Client: The most distinctive residue of this site is a target lysine ringed by aspartates from the antibody's light chain. The target is a 10 kDa chaperonin from Oomycota, and the binder is an antibody Fv.

Target sequence: MSSLRKLVPFGNRVLVKRFEAVAKTASGIYLPDAESKQQNEGEVVAVGPGARAPDGTLIPAQSAVGDKVLLPEYGGSSVKLGDKELFLFRDEDILGKLE

Starting design: VH: QVQLPESGPRLVKPSETLSLTCSVSGESISSDDLLWTWIRQHPGKGLEWIGNIYSSGKAHYSPSLKTRLTISIDTSKNQFYLRLNSATAADTAVYYCARFRNVPGLEPEPGELEVVWGQGTTVTVSS VL: DIVMTQSPLSLPVTPGEPASISCRSSQSLVDSDGDSGLDWYLQKPGQSPQLLIYLASNRASGVPDRFSGSGSGTYFTLKISRVEAEDVGVYYCMQNLLSTKTFGQGTKVEIK

Consultant: Every structure here is predicted, and every verdict on binding is computed from those structures rather than measured. That lysine is target Lys84. Numbering runs sequentially along each chain, without an antibody numbering scheme.

Client: What does light p.Gly37Tyr do?

Consultant: It is predicted to destabilize the complex. This CDR-L1 glycine has no steady target contact, whereas tyrosine hydrogen-bonds to target Lys84. However, Lys84 loses its salt bridge with light Asp31 and its packing with heavy Val103, and light Val30 loses a backbone bond to target Glu20. The ring probably crowds its neighbours.

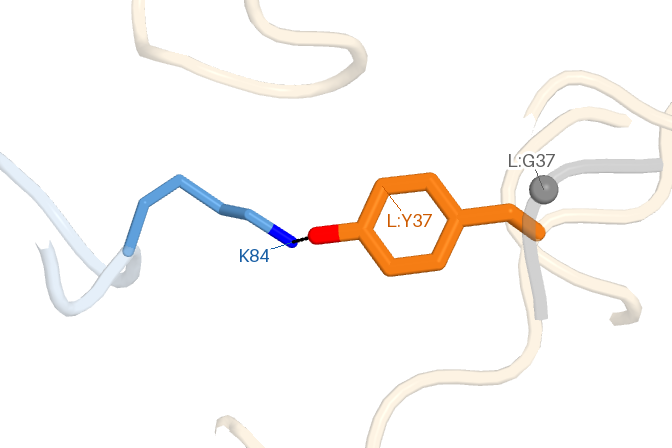
Light p.Gly37Tyr with target Lys84, showing the old side chain in gray, the new in orange and target residues in blue. Here and below, any dashes link polar atoms that lie close in one sampled model; the description keeps to bonds found in a majority of the models.

Client: And heavy p.Glu107Asp + light p.Ser32Thr + light p.Ser99Arg?

Consultant: Together they are predicted to destabilize the complex severely. Beforehand, Glu107 in CDR-H3 grazes target Leu4, Ser32 in CDR-L1 bonds to the backbone of target Arg18, and Ser99 in CDR-L3 bonds to target Glu43. Afterwards no reliable pose emerges, and this step cannot single out a cause.

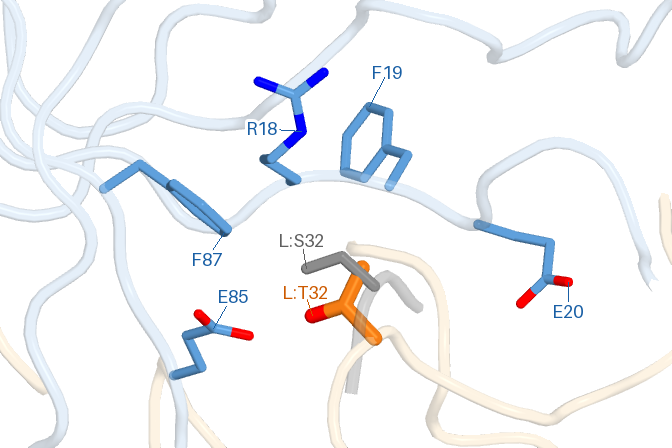
Light p.Ser32Thr with target Arg18, Phe19, Glu20, Glu85 and Phe87.

Client: How about heavy p.Tyr54Phe + heavy p.Glu107Asp + light p.Asp33Asn?

Consultant: This set is predicted to stabilize the complex and becomes the best design so far. Phe54 in CDR-H2 rests against target Val65 and Gly66, as tyrosine did, and Asp107 sits more closely against target Leu4. In CDR-L1, Asn33 gives up the salt bridge to target Lys84 but keeps the bond to target Glu85's backbone, without an acid beside that glutamate. Heavy Asp32 gains a salt bridge to target Lys6, while heavy Val103 loses contact with target Lys84 and Leu86. Relieved repulsion may help, but no substitution can take the credit alone.

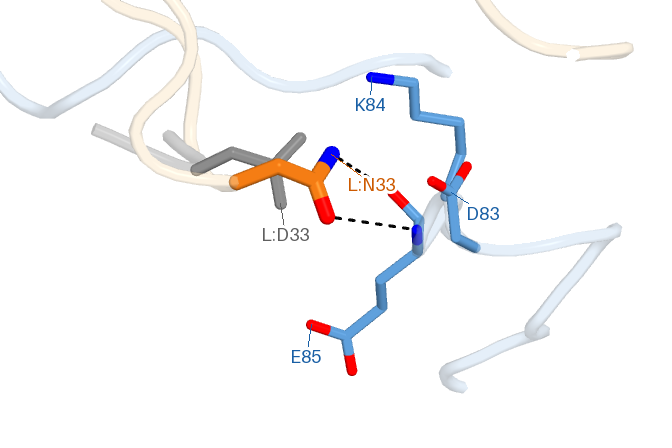
Light p.Asp33Asn with target Asp83, Lys84 and Glu85.

Client: What about light p.Ser99Arg by itself?

Consultant: Strong destabilization of the complex is predicted. Serine's hydrogen bonds to target Glu43 give way to an uncertain pose. Arginine might seem a natural partner for glutamate, but target Lys17 and Lys68 may make this spot unfriendly to positive charge. This substitution could account for the earlier result with the set containing it.

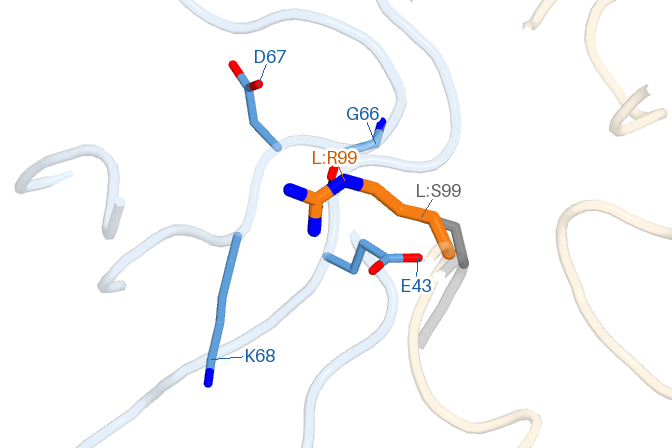
Light p.Ser99Arg with target Glu43, Gly66, Asp67 and Lys68.

Client: What happens with heavy p.Leu106Tyr?

Consultant: It is predicted to destabilize the complex greatly. This CDR-H3 leucine nestles against target Leu4, Leu81 and Lys84. Tyrosine keeps all three, reaches target Arg5 and bonds to its backbone. The contacts don't explain the setback, though a rigid, polar-tipped ring may suit this greasy patch poorly.

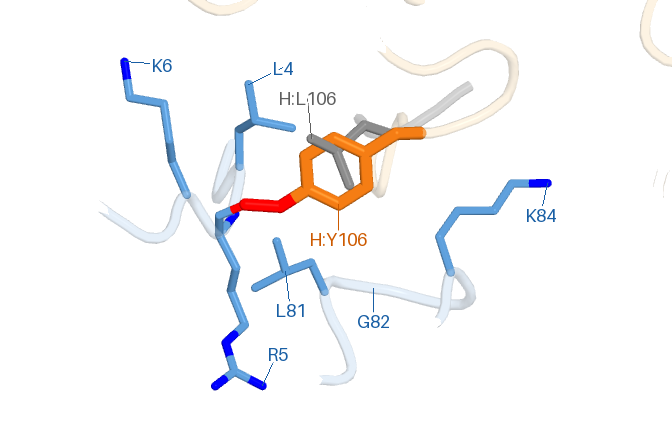
Heavy p.Leu106Tyr with target Leu4, Arg5, Lys6, Leu81, Gly82 and Lys84.

Client: And light p.Ser99Pro?

Consultant: Proline is predicted to destabilize the complex sharply, leaving no dependable pose. It lacks both the hydroxyl and the backbone NH that serine can offer target Glu43, and it may also distort CDR-L3.

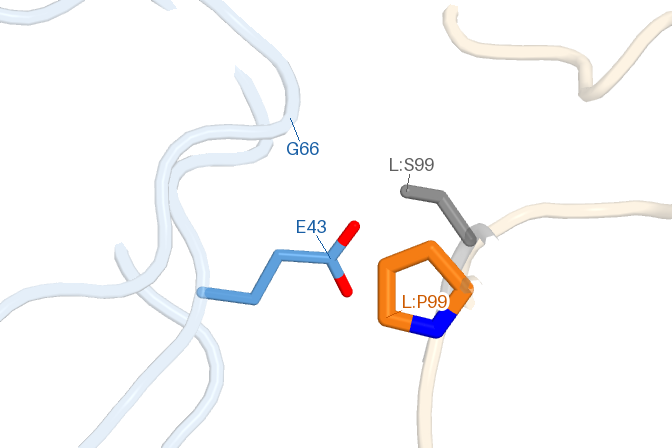
Light p.Ser99Pro with target Glu43 and Gly66.

Client: What about light p.Ser99Tyr?

Consultant: Predicted stability is essentially unchanged, so serine stays. Tyrosine trades the side-chain bond to target Glu43 for one to target Val44's backbone, and lies against target Lys17, Glu43, Val44 and Gly66. Its own backbone still bonds to Glu43. Bulk is apparently tolerated here if the residue is neutral and preserves that backbone bond.

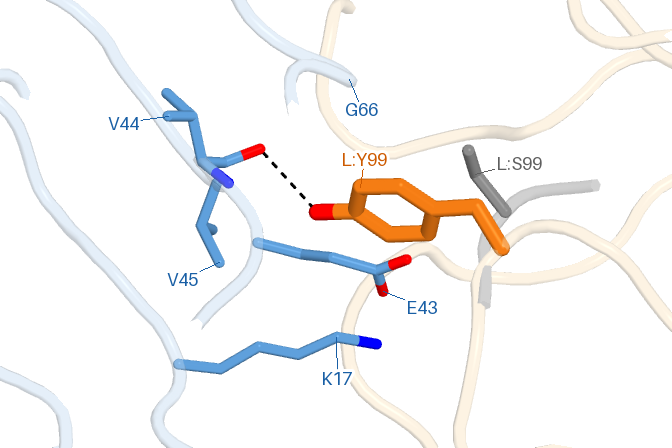
Light p.Ser99Tyr with target Lys17, Glu43, Val44, Val45 and Gly66.

Client: How does heavy p.Phe54Leu + light p.Asn33His + light p.Leu97Phe fare?

Consultant: The combination is predicted to destabilize the complex substantially. Leu54 keeps target Val65 but loses Gly66. His33 bonds to the backbone of target Asp83 instead of Glu85. In CDR-L3, Phe97 meets target Phe19 as leucine did, and adds a backbone bond to target Lys17, while heavy Asn102 loses its own. Heavy Asp33 gains a salt bridge to target Lys6. The blame cannot be apportioned.

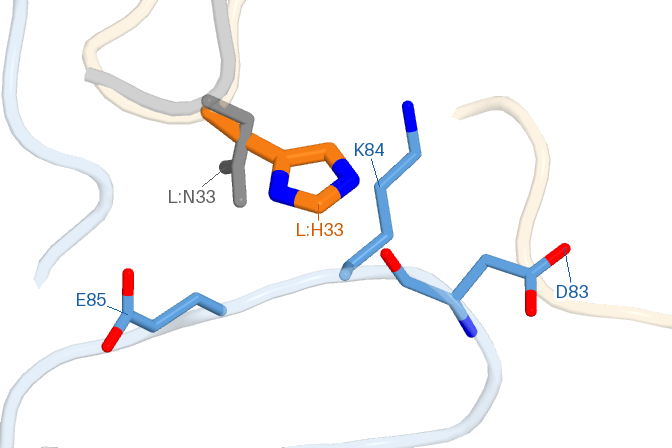
Light p.Asn33His with target Asp83, Lys84 and Glu85.

Client: What does light p.Asp31Arg do?

Consultant: The prediction is a far less stable complex, with no trustworthy pose. This CDR-L1 aspartate only brushes target Arg18, Phe19 and Glu20, but target Lys17, Arg18 and Lys84 make its surroundings basic. Reversing its charge plausibly introduces repulsion.

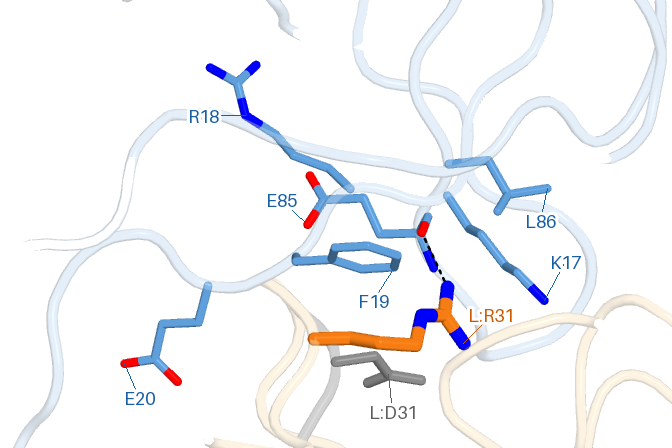
Light p.Asp31Arg with target Lys17, Arg18, Phe19, Glu20, Glu85 and Leu86.

Client: And heavy p.Leu106Gly?

Consultant: Glycine is predicted to destabilize the complex drastically, and the pose becomes uncertain. It offers no side chain to target Leu4, Leu81 and Lys84, and may loosen the loop. Taken with tyrosine, this suggests a patch that prefers a medium-sized aliphatic group.

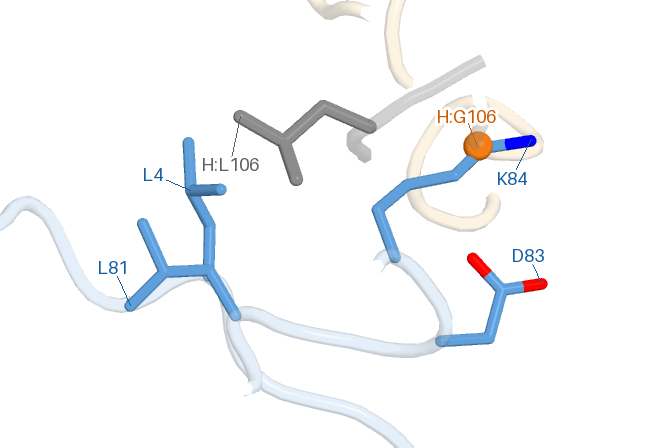
Heavy p.Leu106Gly, laid onto the earlier design's pose, with target Leu4, Leu81, Asp83 and Lys84.

Client: What about heavy p.Ser31Gly?

Consultant: It is predicted neither to stabilize nor to destabilize the complex appreciably, and is not kept. This CDR-H1 serine skims target Lys6, and glycine makes no lasting contact. Heavy Asp32 also loses its salt bridge to Lys6, so that pairing seems to contribute little.

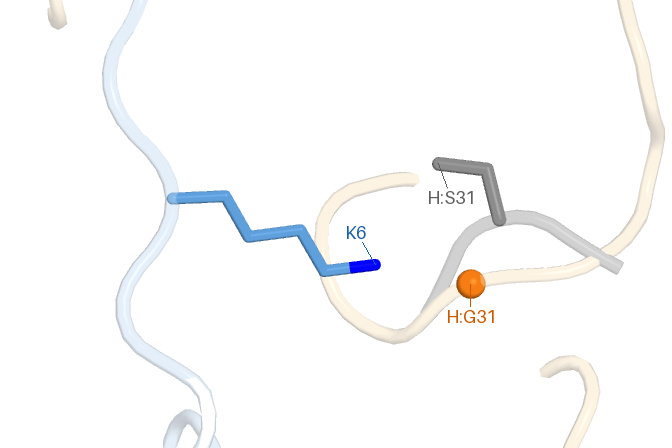
Heavy p.Ser31Gly with target Lys6.

Client: How does heavy p.Lys58Ser turn out?

Consultant: It is predicted to stabilize the complex and gives the best design so far. The CDR-H2 lysine forms a salt bridge with target Asp67. Serine instead bonds to target Val65's backbone, and heavy His60 picks up a hydrogen bond to Asp67. Two short-range bonds may be worth more than one flexible ion pair, especially as the lysine sits near the like charge of target Lys97 in the starting design.

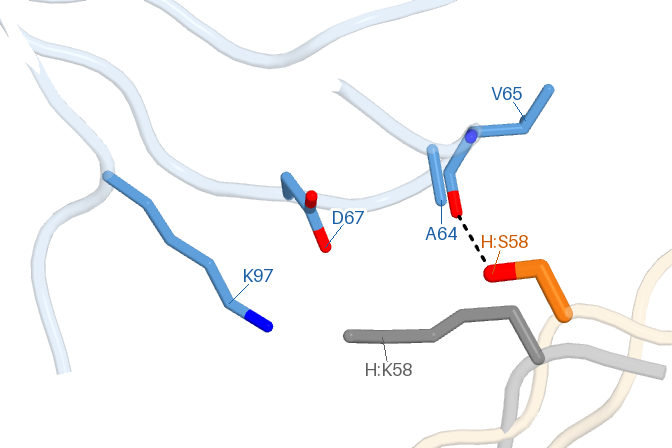
Heavy p.Lys58Ser with target Ala64, Val65, Asp67 and Lys97.

Client: What about light p.Ser32Thr on its own?

Consultant: Threonine is predicted to stabilize the complex, and joins the best design so far. It retains serine's packing and both hydrogen bonds with target Arg18's backbone. Unchanged contacts don't explain the gain, although a branched side chain may steady CDR-L1 in a strand-like shape. Its earlier appearance alongside light Arg99 says little about its own effect.

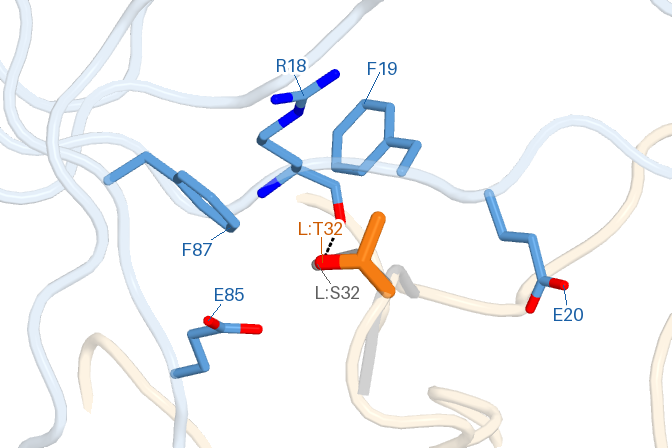
Light p.Ser32Thr with target Arg18, Phe19, Glu20, Glu85 and Phe87.

Client: And light p.Leu97Ser?

Consultant: A large destabilization of the complex is predicted, with no convincing pose. Leucine covers target Phe19 while its backbone bonds to target Lys17. Small, polar serine presumably cannot supply that hydrophobic cover.

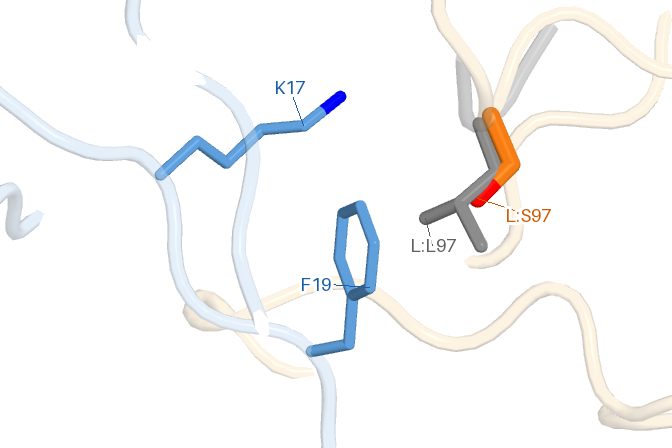
Light p.Leu97Ser, laid onto the earlier design's pose, with target Lys17 and Phe19.

Client: What does light p.Ser99Arg do in this background?

Consultant: Once again it is predicted to destabilize the complex severely. Where serine bonds to target Glu43, arginine yields no settled pose, so the newly adopted substitutions do not rescue it.

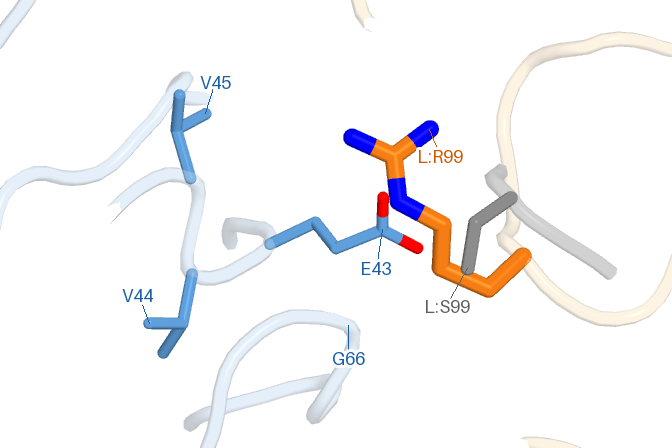
Light p.Ser99Arg, laid onto the earlier design's pose, with target Glu43, Val44, Val45 and Gly66.

Client: How about heavy p.Val103Leu?

Consultant: It is predicted to destabilize the complex markedly. Both side chains touch target Val45 from CDR-H3, but with leucine the antibody shifts position and heavy Asn102 no longer packs against Val45. The space seems cut to valine's size.

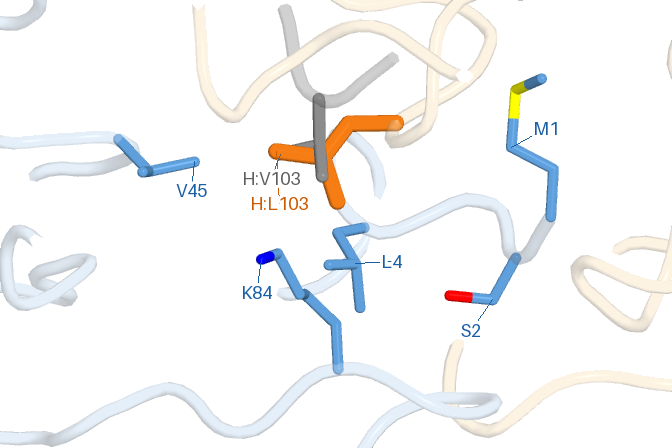
Heavy p.Val103Leu with target Met1, Ser2, Leu4, Val45 and Lys84.

Client: And heavy p.Pro104Ala?

Consultant: Alanine is predicted to destabilize the complex greatly, leaving the pose unresolved. Proline makes only glancing contact with target Lys17 and Lys84, so its likely role is holding CDR-H3 in shape.

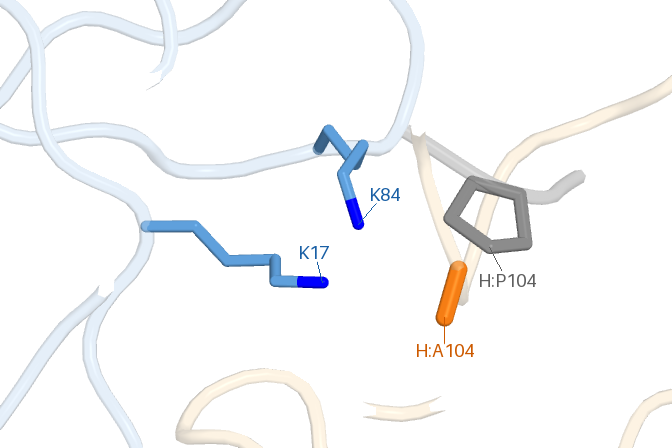
Heavy p.Pro104Ala with target Lys17 and Lys84.

Client: Which design is best overall?

Consultant: The one carrying heavy p.Tyr54Phe + heavy p.Lys58Ser + heavy p.Glu107Asp + light p.Ser32Thr + light p.Asp33Asn. Its complex is predicted to be far more stable than the starting one, with moderate confidence in the modelled interface.

Its sequence: VH: QVQLPESGPRLVKPSETLSLTCSVSGESISSDDLLWTWIRQHPGKGLEWIGNIFSSGSAHYSPSLKTRLTISIDTSKNQFYLRLNSATAADTAVYYCARFRNVPGLDPEPGELEVVWGQGTTVTVSS VL: DIVMTQSPLSLPVTPGEPASISCRSSQSLVDTNGDSGLDWYLQKPGQSPQLLIYLASNRASGVPDRFSGSGSGTYFTLKISRVEAEDVGVYYCMQNLLSTKTFGQGTKVEIK

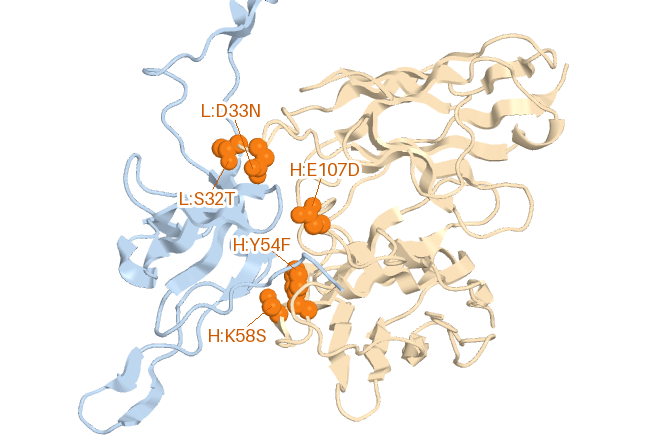
The whole final complex, with the target in pale blue, the binder in pale orange and side chains that differ from the start as orange spheres.

Client: So what does this target want from a binder?

Consultant: The predictions favor hydrogen bonds to its backbone, backed by closely fitted hydrophobic side chains. On the light chain, that means Val30 and Thr32 pairing with target Glu20 and Arg18, Asn33 beside target Glu85, and Asp35 balancing target Lys84. Leu97 and Leu98 cover target Phe19, while position 99 suits serine or tyrosine, with a backbone NH free for target Glu43.

On the heavy chain, they favor Phe54 over target Val65 and Gly66, small polar Ser58 beside His60, Asn102 and compact Val103 at target Val45, rigid Pro104, and Leu106 against target Leu4 and Leu81.

They disfavor arginine at light 31 or 99, proline at light 99, tyrosine at light 37, serine at light 97, leucine at heavy 103, alanine at heavy 104, and glycine or tyrosine at heavy 106. Extra contacts alone do not make a complex more stable in these predictions.